Substitutions in a minibinder against a Burkholderia acyl carrier protein

A tryptophan sits in a loop at the site studied here, among other nonpolar side chains and several aspartates. The site belongs to an acyl carrier protein from Burkholderia, and the binder was a helical protein of 79 residues. No binding was measured: every structure was computed, and every outcome was inferred from those predictions.

The target sequence was: MNQDIKRIVAQILRLSGPDQVADSASLFRELNMSPIDYVALCDALHTKVDHRVNLDNLWPFDHMLLDPQWHTGTEWTDAGWKQVCDLMNWPARDKCGAQNLDEHFSVNYIGRRIAQFG

The starting binder was: MPRRRRRSSFILLYLIIEKAVREHGFSVDELIELVEDYDEEEVVEVIEAIIRRSKDPDYREFLREFLERYREIRRRRRR

Folding the sequences together gives this model.
Amino acid sequence: MNQDIKRIVAQILRLSGPDQVADSASLFRELNMSPIDYVALCDALHTKVDHRVNLDNLWPFDHMLLDPQWHTGTEWTDAGWKQVCDLMNWPARDKCGAQNLDEHFSVNYIGRRIAQFG
Amino acid sequence: MPRRRRRSSFILLYLIIEKAVREHGFSVDELIELVEDYDEEEVVEVIEAIIRRSKDPDYREFLREFLERYREIRRRRRR
Repeated sequence: MNQDIKRIVAQILRLSGPDQVADSASLFRELNMSPIDYVALCDALHTKVDHRVNLDNLWPFDHMLLDPQWHTGTEWTDAGWKQVCDLMNWPARDKCGAQNLDEHFSVNYIGRRIAQFG
Repeated sequence: MPRRRRRSSFILLYLIIEKAVREHGFSVDELIELVEDYDEEEVVEVIEAIIRRSKDPDYREFLREFLERYREIRRRRRR
């Protein structure tokens, strides 16, 4: 699973190979994945890895951030934060800002997220 | 204004446009109306991204027609 995901990420980001993608590297911050790259990633994962993957559900926090049920514009609602912790597989913890989540979008996260569909 | 929302709004707008056209068959005029409250530069960026990625030539042509008309309407509104 992770090796297939790394191969896809490397192709999308034009890296020399999957060994350039550490399991815990932040794709948004460390590897500079653009929004277009994210769309390409979802399409490739859908086609090659698990057809249940889509734009809405791989990294749902971007659209949650814009929905008042989950995020007020300045902070997560209690429901939104519970969903963040559940999807991240975190124990209960203090809320953090949406920008602090970006560092956790990694190959490890993608593998766990896809397993959550099953 | 924090810029962390740019990725979120890009992805959301991408989804909105895809659903409107591919699932609900919006015309060019209906799509223009749908996105009129969004920032012009962001709409153009999203449409160009869809065009670059789509393998459907009819969808690409539809979106090119949209861009031509959308840019003209937005230029006229600025005058």

The tryptophan is target W59. The binder's first helix lay across the surface around it, from target F28 and P35 to L55 and L66, while its third helix reached target I36, A40 and D43. Each design below was made from the current lead and compared with it, and all substituted positions are the binder's.

Design 1 combined R to W at position 5, R to Y at 7, F to V at 10 and R to Y at 53. R5 had hydrogen-bonded to the backbone of target G73. R7 had packed on target F28, P35 and D62, with salt bridges to D62 and D102. F10 had touched target P35 and I36, and R53 had touched A40 and paired with D43. The set was predicted to be unfavorable for binding. No reliable pose emerged, so no single substitution could be blamed.

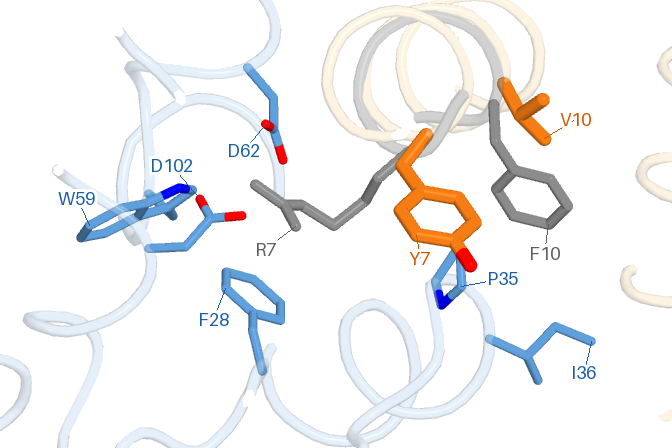
R to Y at 7 and F to V at 10 are overlaid on the earlier pose near target P35, I36 and D62, with old side chains gray, new ones orange and target residues blue. Each close-up shows one of several predicted models, with close polar atoms joined by dashes; the text counts only contacts that most of the models share.

Design 2 made S to N at position 9, Y to L at 14, L to F at 15 and R to E at 53, the partner of target D43. S9 had grazed target L66, Y14 had rested on V39 and L55, and L15 on L55 and D56. In this binder, the combination reduced predicted binding. Its placement was uncertain; glutamate facing D43 might have been repelled, but that was not isolated.

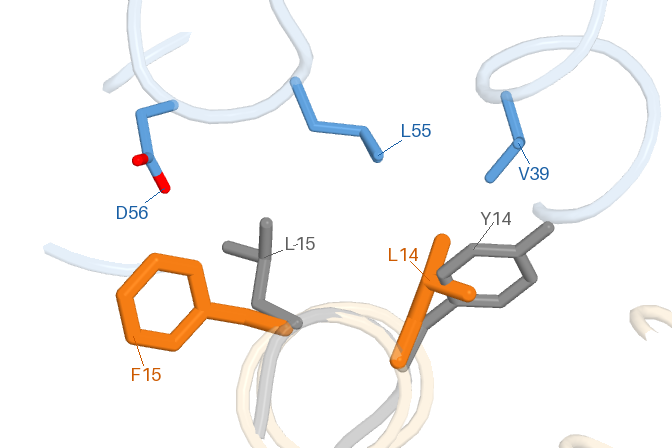
L to F at 15 and Y to L at 14 are overlaid on the earlier pose beside target V39, L55 and D56.

Design 3 made R to L at position 4, a loop residue that had leaned on target A98 and Q99. In this model, the binder appeared no better or worse at binding. Leucine found no lasting partner, while binder R5 traded target G73 for a salt bridge with D102. The loop seemed adaptable, and the starting binder stayed the lead.

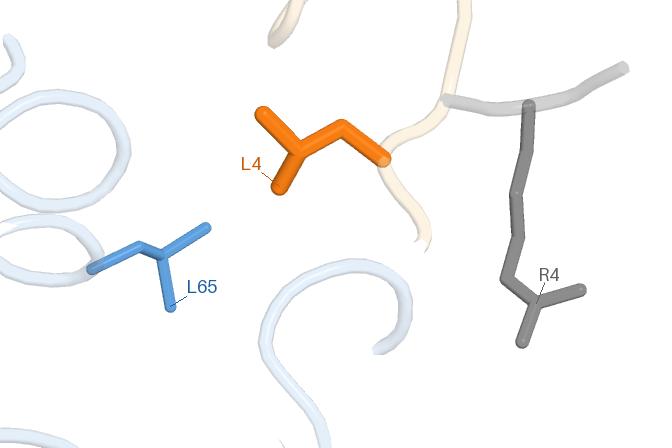
R to L at 4 is shown near target L65, with the old binder laid onto the new pose.

Design 4 made R to F at position 53, in the third helix, where arginine had touched target A40 and paired with D43. The substitution was predicted to be favorable for binding. Phenylalanine packed on target V39 and A40. Covering these nonpolar residues probably repaid the lost salt bridge, since charge pairs near water often contribute little. This became the current lead.

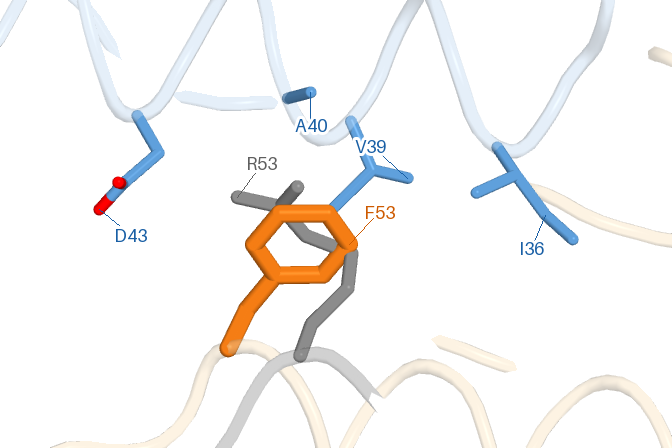
R to F at 53 is shown with target I36, V39, A40 and D43.

Design 5 made R to L at position 7, whose arginine had lain on target F28 and P35 and paired with D62 and D102. In this binder, that reduced predicted binding. Leucine kept F28 and P35 and added target Y38, but lost both salt bridges. Here, unlike at position 53, the charge seemed worth more than extra nonpolar contact.

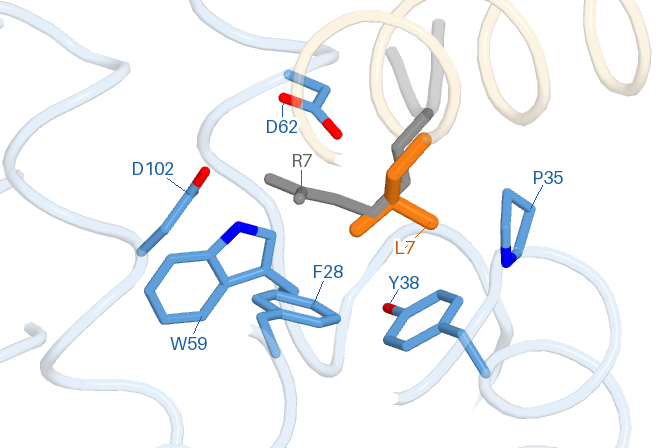
R to L at 7 is shown with target F28, P35, Y38, D62 and D102.

Design 6 made A to W at position 49, where alanine had only brushed target I36. In this model, the binder appeared far worse at binding. It had no dependable pose. There may have been too little room for so large a ring between the third helix and the target.

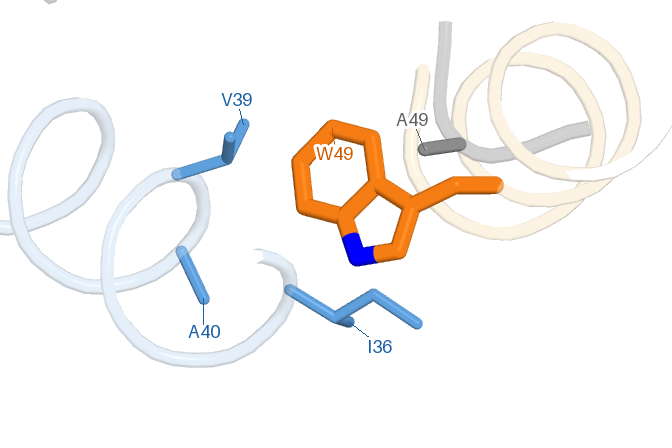
A to W at 49 is shown with target I36, V39 and A40.

Design 7 made I to P at position 11, where isoleucine had packed on target Y38 and L55. This was predicted to be strongly unfavorable for binding, and the complex was left uncertain. Proline cannot donate the backbone hydrogen bond a helix needs, so it probably distorted the main binding helix.

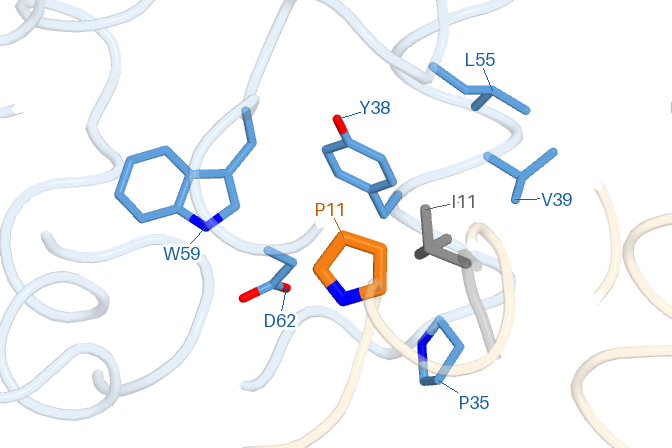
I to P at 11 is shown with target Y38, V39, L55 and W59.

Design 8 paired F to Y at position 10 with R to Y at 52. F10 had rested on target P35, and R52 had skimmed I36. In this binder, the pair sharply reduced predicted binding. No convincing pose remained. A hydroxyl at position 10 might have suited that nonpolar patch poorly, though either substitution could have been responsible.

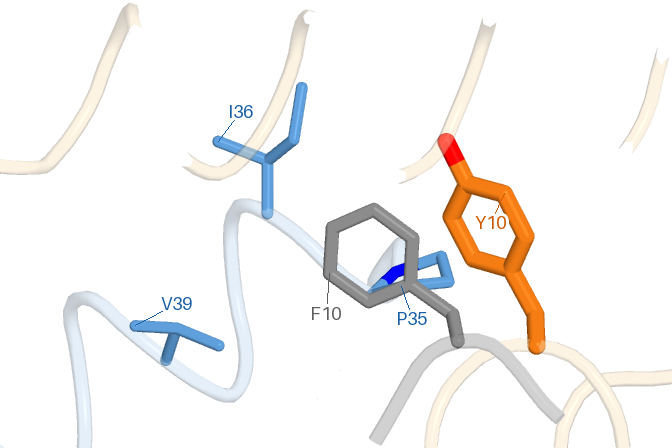
F to Y at 10 is shown with target P35, I36 and V39.

Design 9 made L to M at position 12, Y to R at 14, F to L at 53 and K to M at 55. L12 had touched target L66, Y14 had touched V39 and L55, and F53 had covered V39 and A40. Binder K55 had just reached target D43 and T47. In this model, the binder appeared much worse at binding, and it could not be placed reliably. Removing the rings flanking V39 was one possible cause.

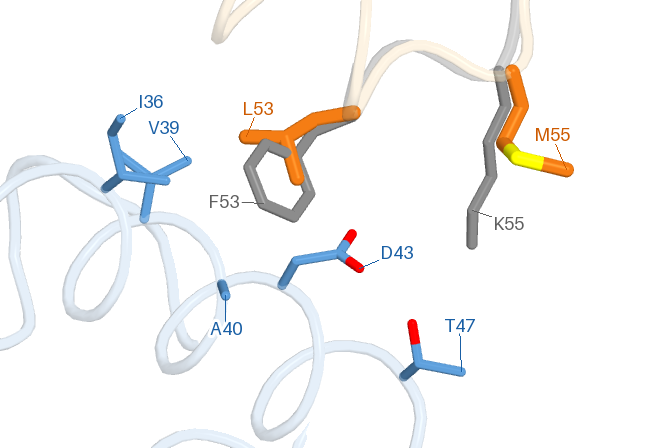
F to L at 53 and K to M at 55 are overlaid on the earlier pose near target V39, A40, D43 and T47.

Design 10 made M to S at position 1, R to S at 5, I to M at 11 and L to F at 15. M1 and R5 had lacked stable partners, I11 had packed on target Y38 and L55, and L15 had only grazed L55 and D56. The set was predicted to be favorable for binding. The serines stayed unengaged, M11 added target V39, and F15 settled on L55, D56 and H63. Binder E45 also reached target I36. Fuller packing by the first helix was a plausible reason, although the credit could not be divided, and F15 had also appeared in design 2. All four substitutions entered the current lead.

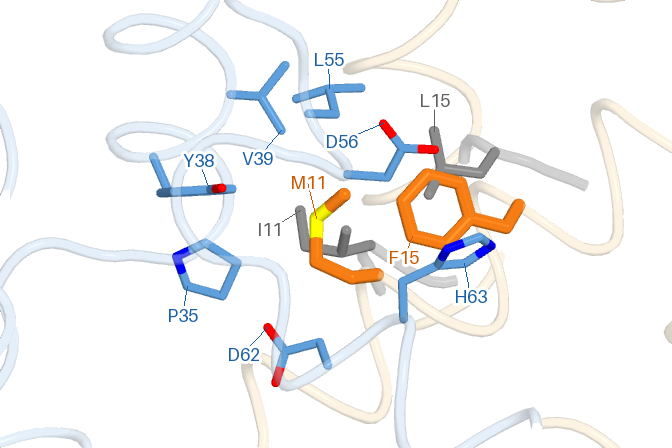
I to M at 11 and L to F at 15 are shown with target Y38, V39, L55, D56 and H63.

Design 11 paired L to V at position 12 with A to K at 49. The leucine had packed on target L66, and the alanine had lightly touched I36. In this binder, the pair greatly reduced predicted binding. No trustworthy pose was found. Lysine might have crowded position 49 as tryptophan seemed to, but this design alone could not show it.

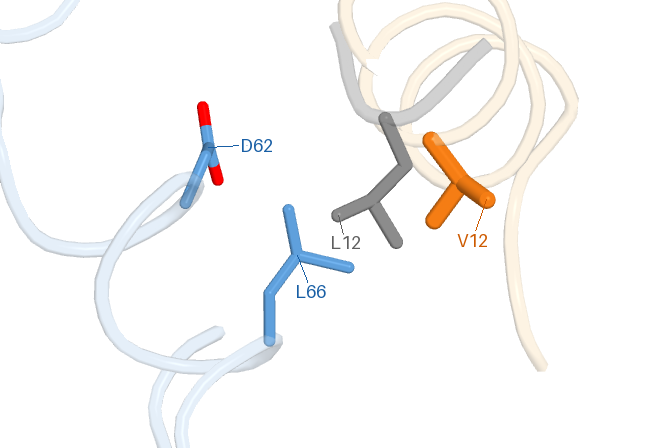
L to V at 12 is overlaid on the earlier pose beside target D62 and L66.

Design 12 made F to W at position 53, where the ring had lain on target V39, A40 and D43. In this model, the binder appeared far worse at binding. Tryptophan kept V39 and A40 but not D43, and binder E45 left target I36. These modest shifts hardly explained so large a drop; the bigger ring may have fitted poorly.

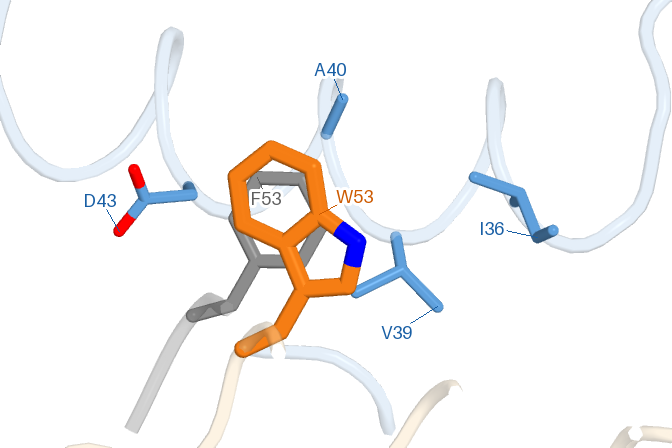
F to W at 53 is shown with target I36, V39, A40 and D43.

Design 13 paired S to N at position 8 with F to M at 53. S8 had hydrogen-bonded to target D62, and F53 had covered V39, A40 and D43. The pair was predicted to be very unfavorable for binding, leaving the pose in doubt. Asparagine might have missed the hydrogen bond, or flexible methionine might have replaced the flat ring poorly.

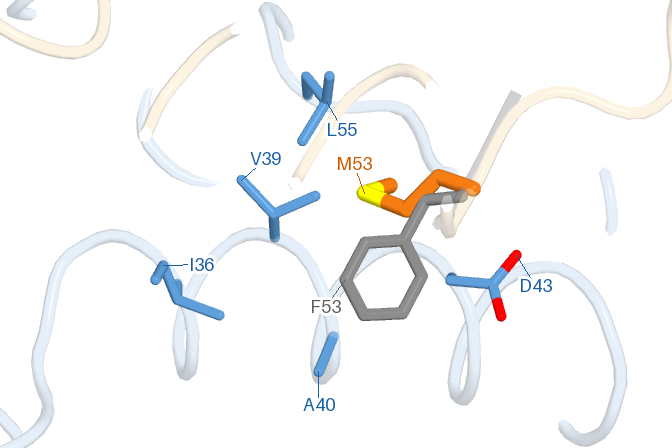
F to M at 53 is overlaid on the earlier pose near target V39, A40 and D43.

Design 14 made only L to V at position 12, against target L66. In this binder, it boosted predicted binding. Valine still packed on L66, and binder E45 lost target I36, so the contacts did not explain the gain. The result did point to lysine at 49 as the likely problem in design 11. V12 joined the current lead.

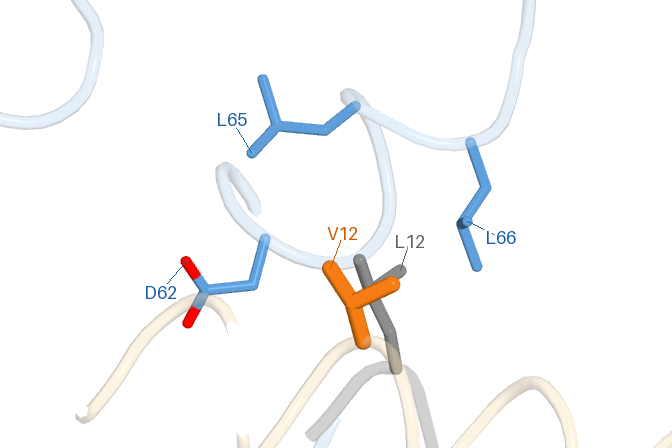
L to V at 12 is shown with target D62, L65 and L66.

Design 15 made M to L at position 11, F to L at 15, F to W at 53 and K to L at 55. M11 had packed on target Y38, V39 and D62, F15 on L55, D56 and H63, and F53 on V39, A40 and D43. Binder K55 had formed a salt bridge with target D43. In this model, the binder appeared much worse at binding, with no settled pose. Tryptophan at 53 had already been costly alone, so little could be learned about the rest.

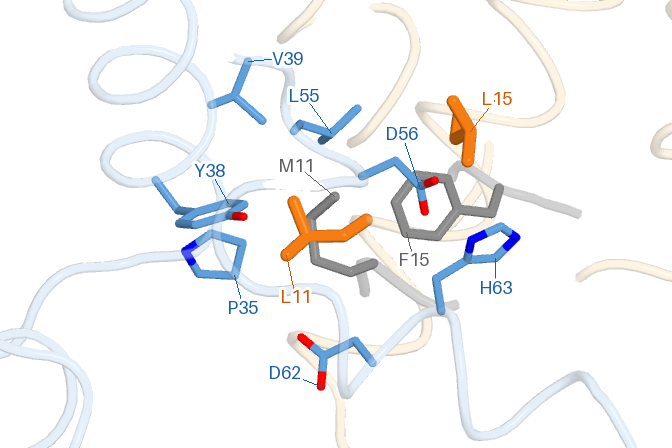
M to L at 11 and F to L at 15 are shown with target Y38, V39, L55, D56 and H63.

Design 16 paired Y to W at position 14 with I to K at 16. Y14 had touched target L55, and I16 had touched L66. The pair was predicted to be favorable for binding. W14 spanned target V39 and L55, K16 kept L66, and binder F53 exchanged target D43 for I36. The broader ring may have covered more nonpolar surface, while lysine could pack with its stem and leave its charge in water. Neither was tested alone, and both entered the current lead.

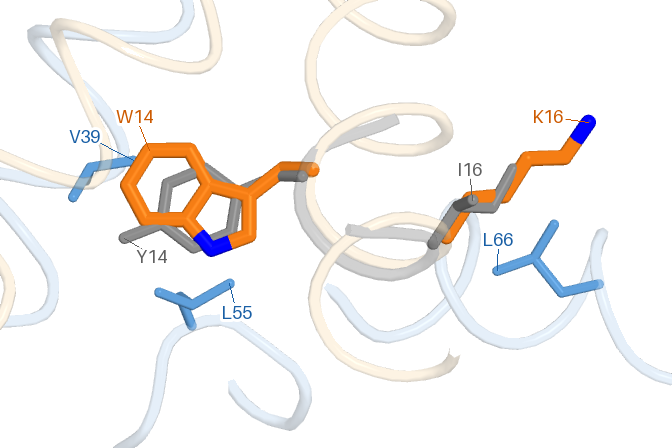
Y to W at 14 and I to K at 16 are shown with target V39, L55 and L66.

Design 17 paired R to Y at position 7 with F to Y at 15. R7 had packed on target F28 and P35 and paired with D62 and D102, while F15 had touched L55, D56, D62 and H63. In this binder, the pair sharply reduced predicted binding. Y7 added target Y38 and W59 but lost the salt bridges. Y15 kept its packing and hydrogen-bonded to the backbone of target L55, while binder V12 lost L66. The new contacts apparently did not repay these losses.

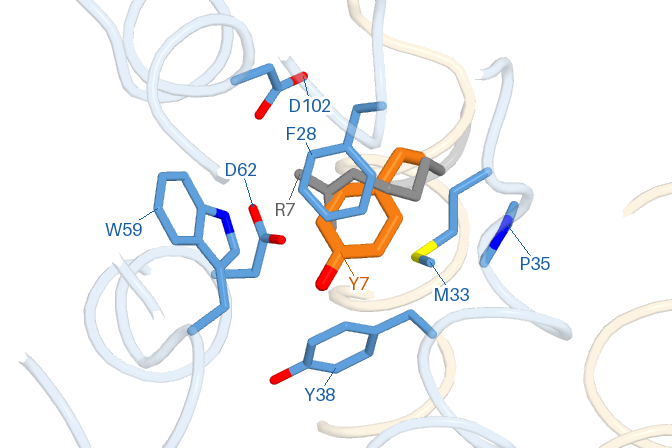
R to Y at 7 is shown with target F28, P35, Y38, W59, D62 and D102.

Design 18 made only R to Y at position 7, replacing the same partner of target D62 and D102. In this model, the binder appeared worse at binding. Tyrosine again packed on target F28, P35, Y38 and W59, and binder M11 gained target L55. As with leucine, the missing charge was the likely cost. The drop was smaller than in design 17, suggesting that tyrosine at 15 had added its own penalty despite its hydrogen bond.

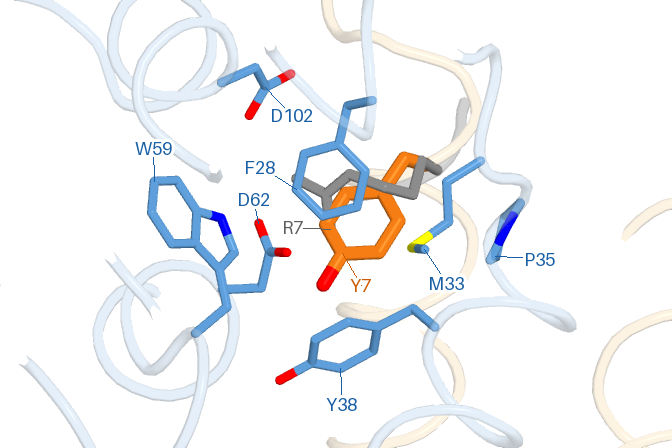
R to Y at 7 is shown on its own with target F28, Y38, W59, D62 and D102.

Design 16 was the best overall, with a confidently modelled interface and far better predicted binding than the start. It carried the substitutions from designs 4, 10, 14 and 16.

Its sequence was: SPRRSRRSSFMVLWFKIEKAVREHGFSVDELIELVEDYDEEEVVEVIEAIIRFSKDPDYREFLREFLERYREIRRRRRR

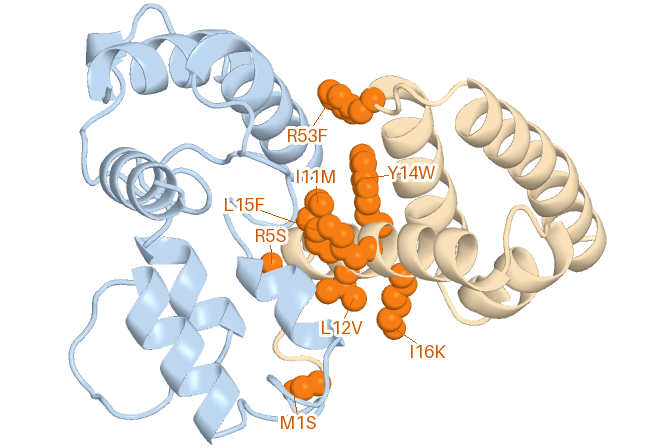
The whole final complex is shown with the target pale blue, the binder pale orange and side chains differing from the start as orange spheres.

The predictions favored a largely nonpolar helical face with a few well-placed polar groups. Binder position 7 was best as arginine, packing on target F28 and P35 while pairing with D62 and D102. Beside it, binder S8 hydrogen-bonded to target D62, and binder K55 paired with target D43, though neither was tested alone.

The packing came from binder F10 on target P35 and I36, M11 on Y38 and V39, W14 on V39 and L55, and F15 on L55, D56 and H63, with V12 and K16 against L66. Single substitutions supported valine over leucine at binder position 12, and phenylalanine over arginine or tryptophan at 53. The other choices were supported only in combination.

The predictions argued against uncharged replacements at binder position 7, proline in the first helix, large residues at 49, tryptophan at 53 and probably tyrosine at 15. They favored side chains sized to the target's nonpolar patches, with a positive charge kept between D62 and D102.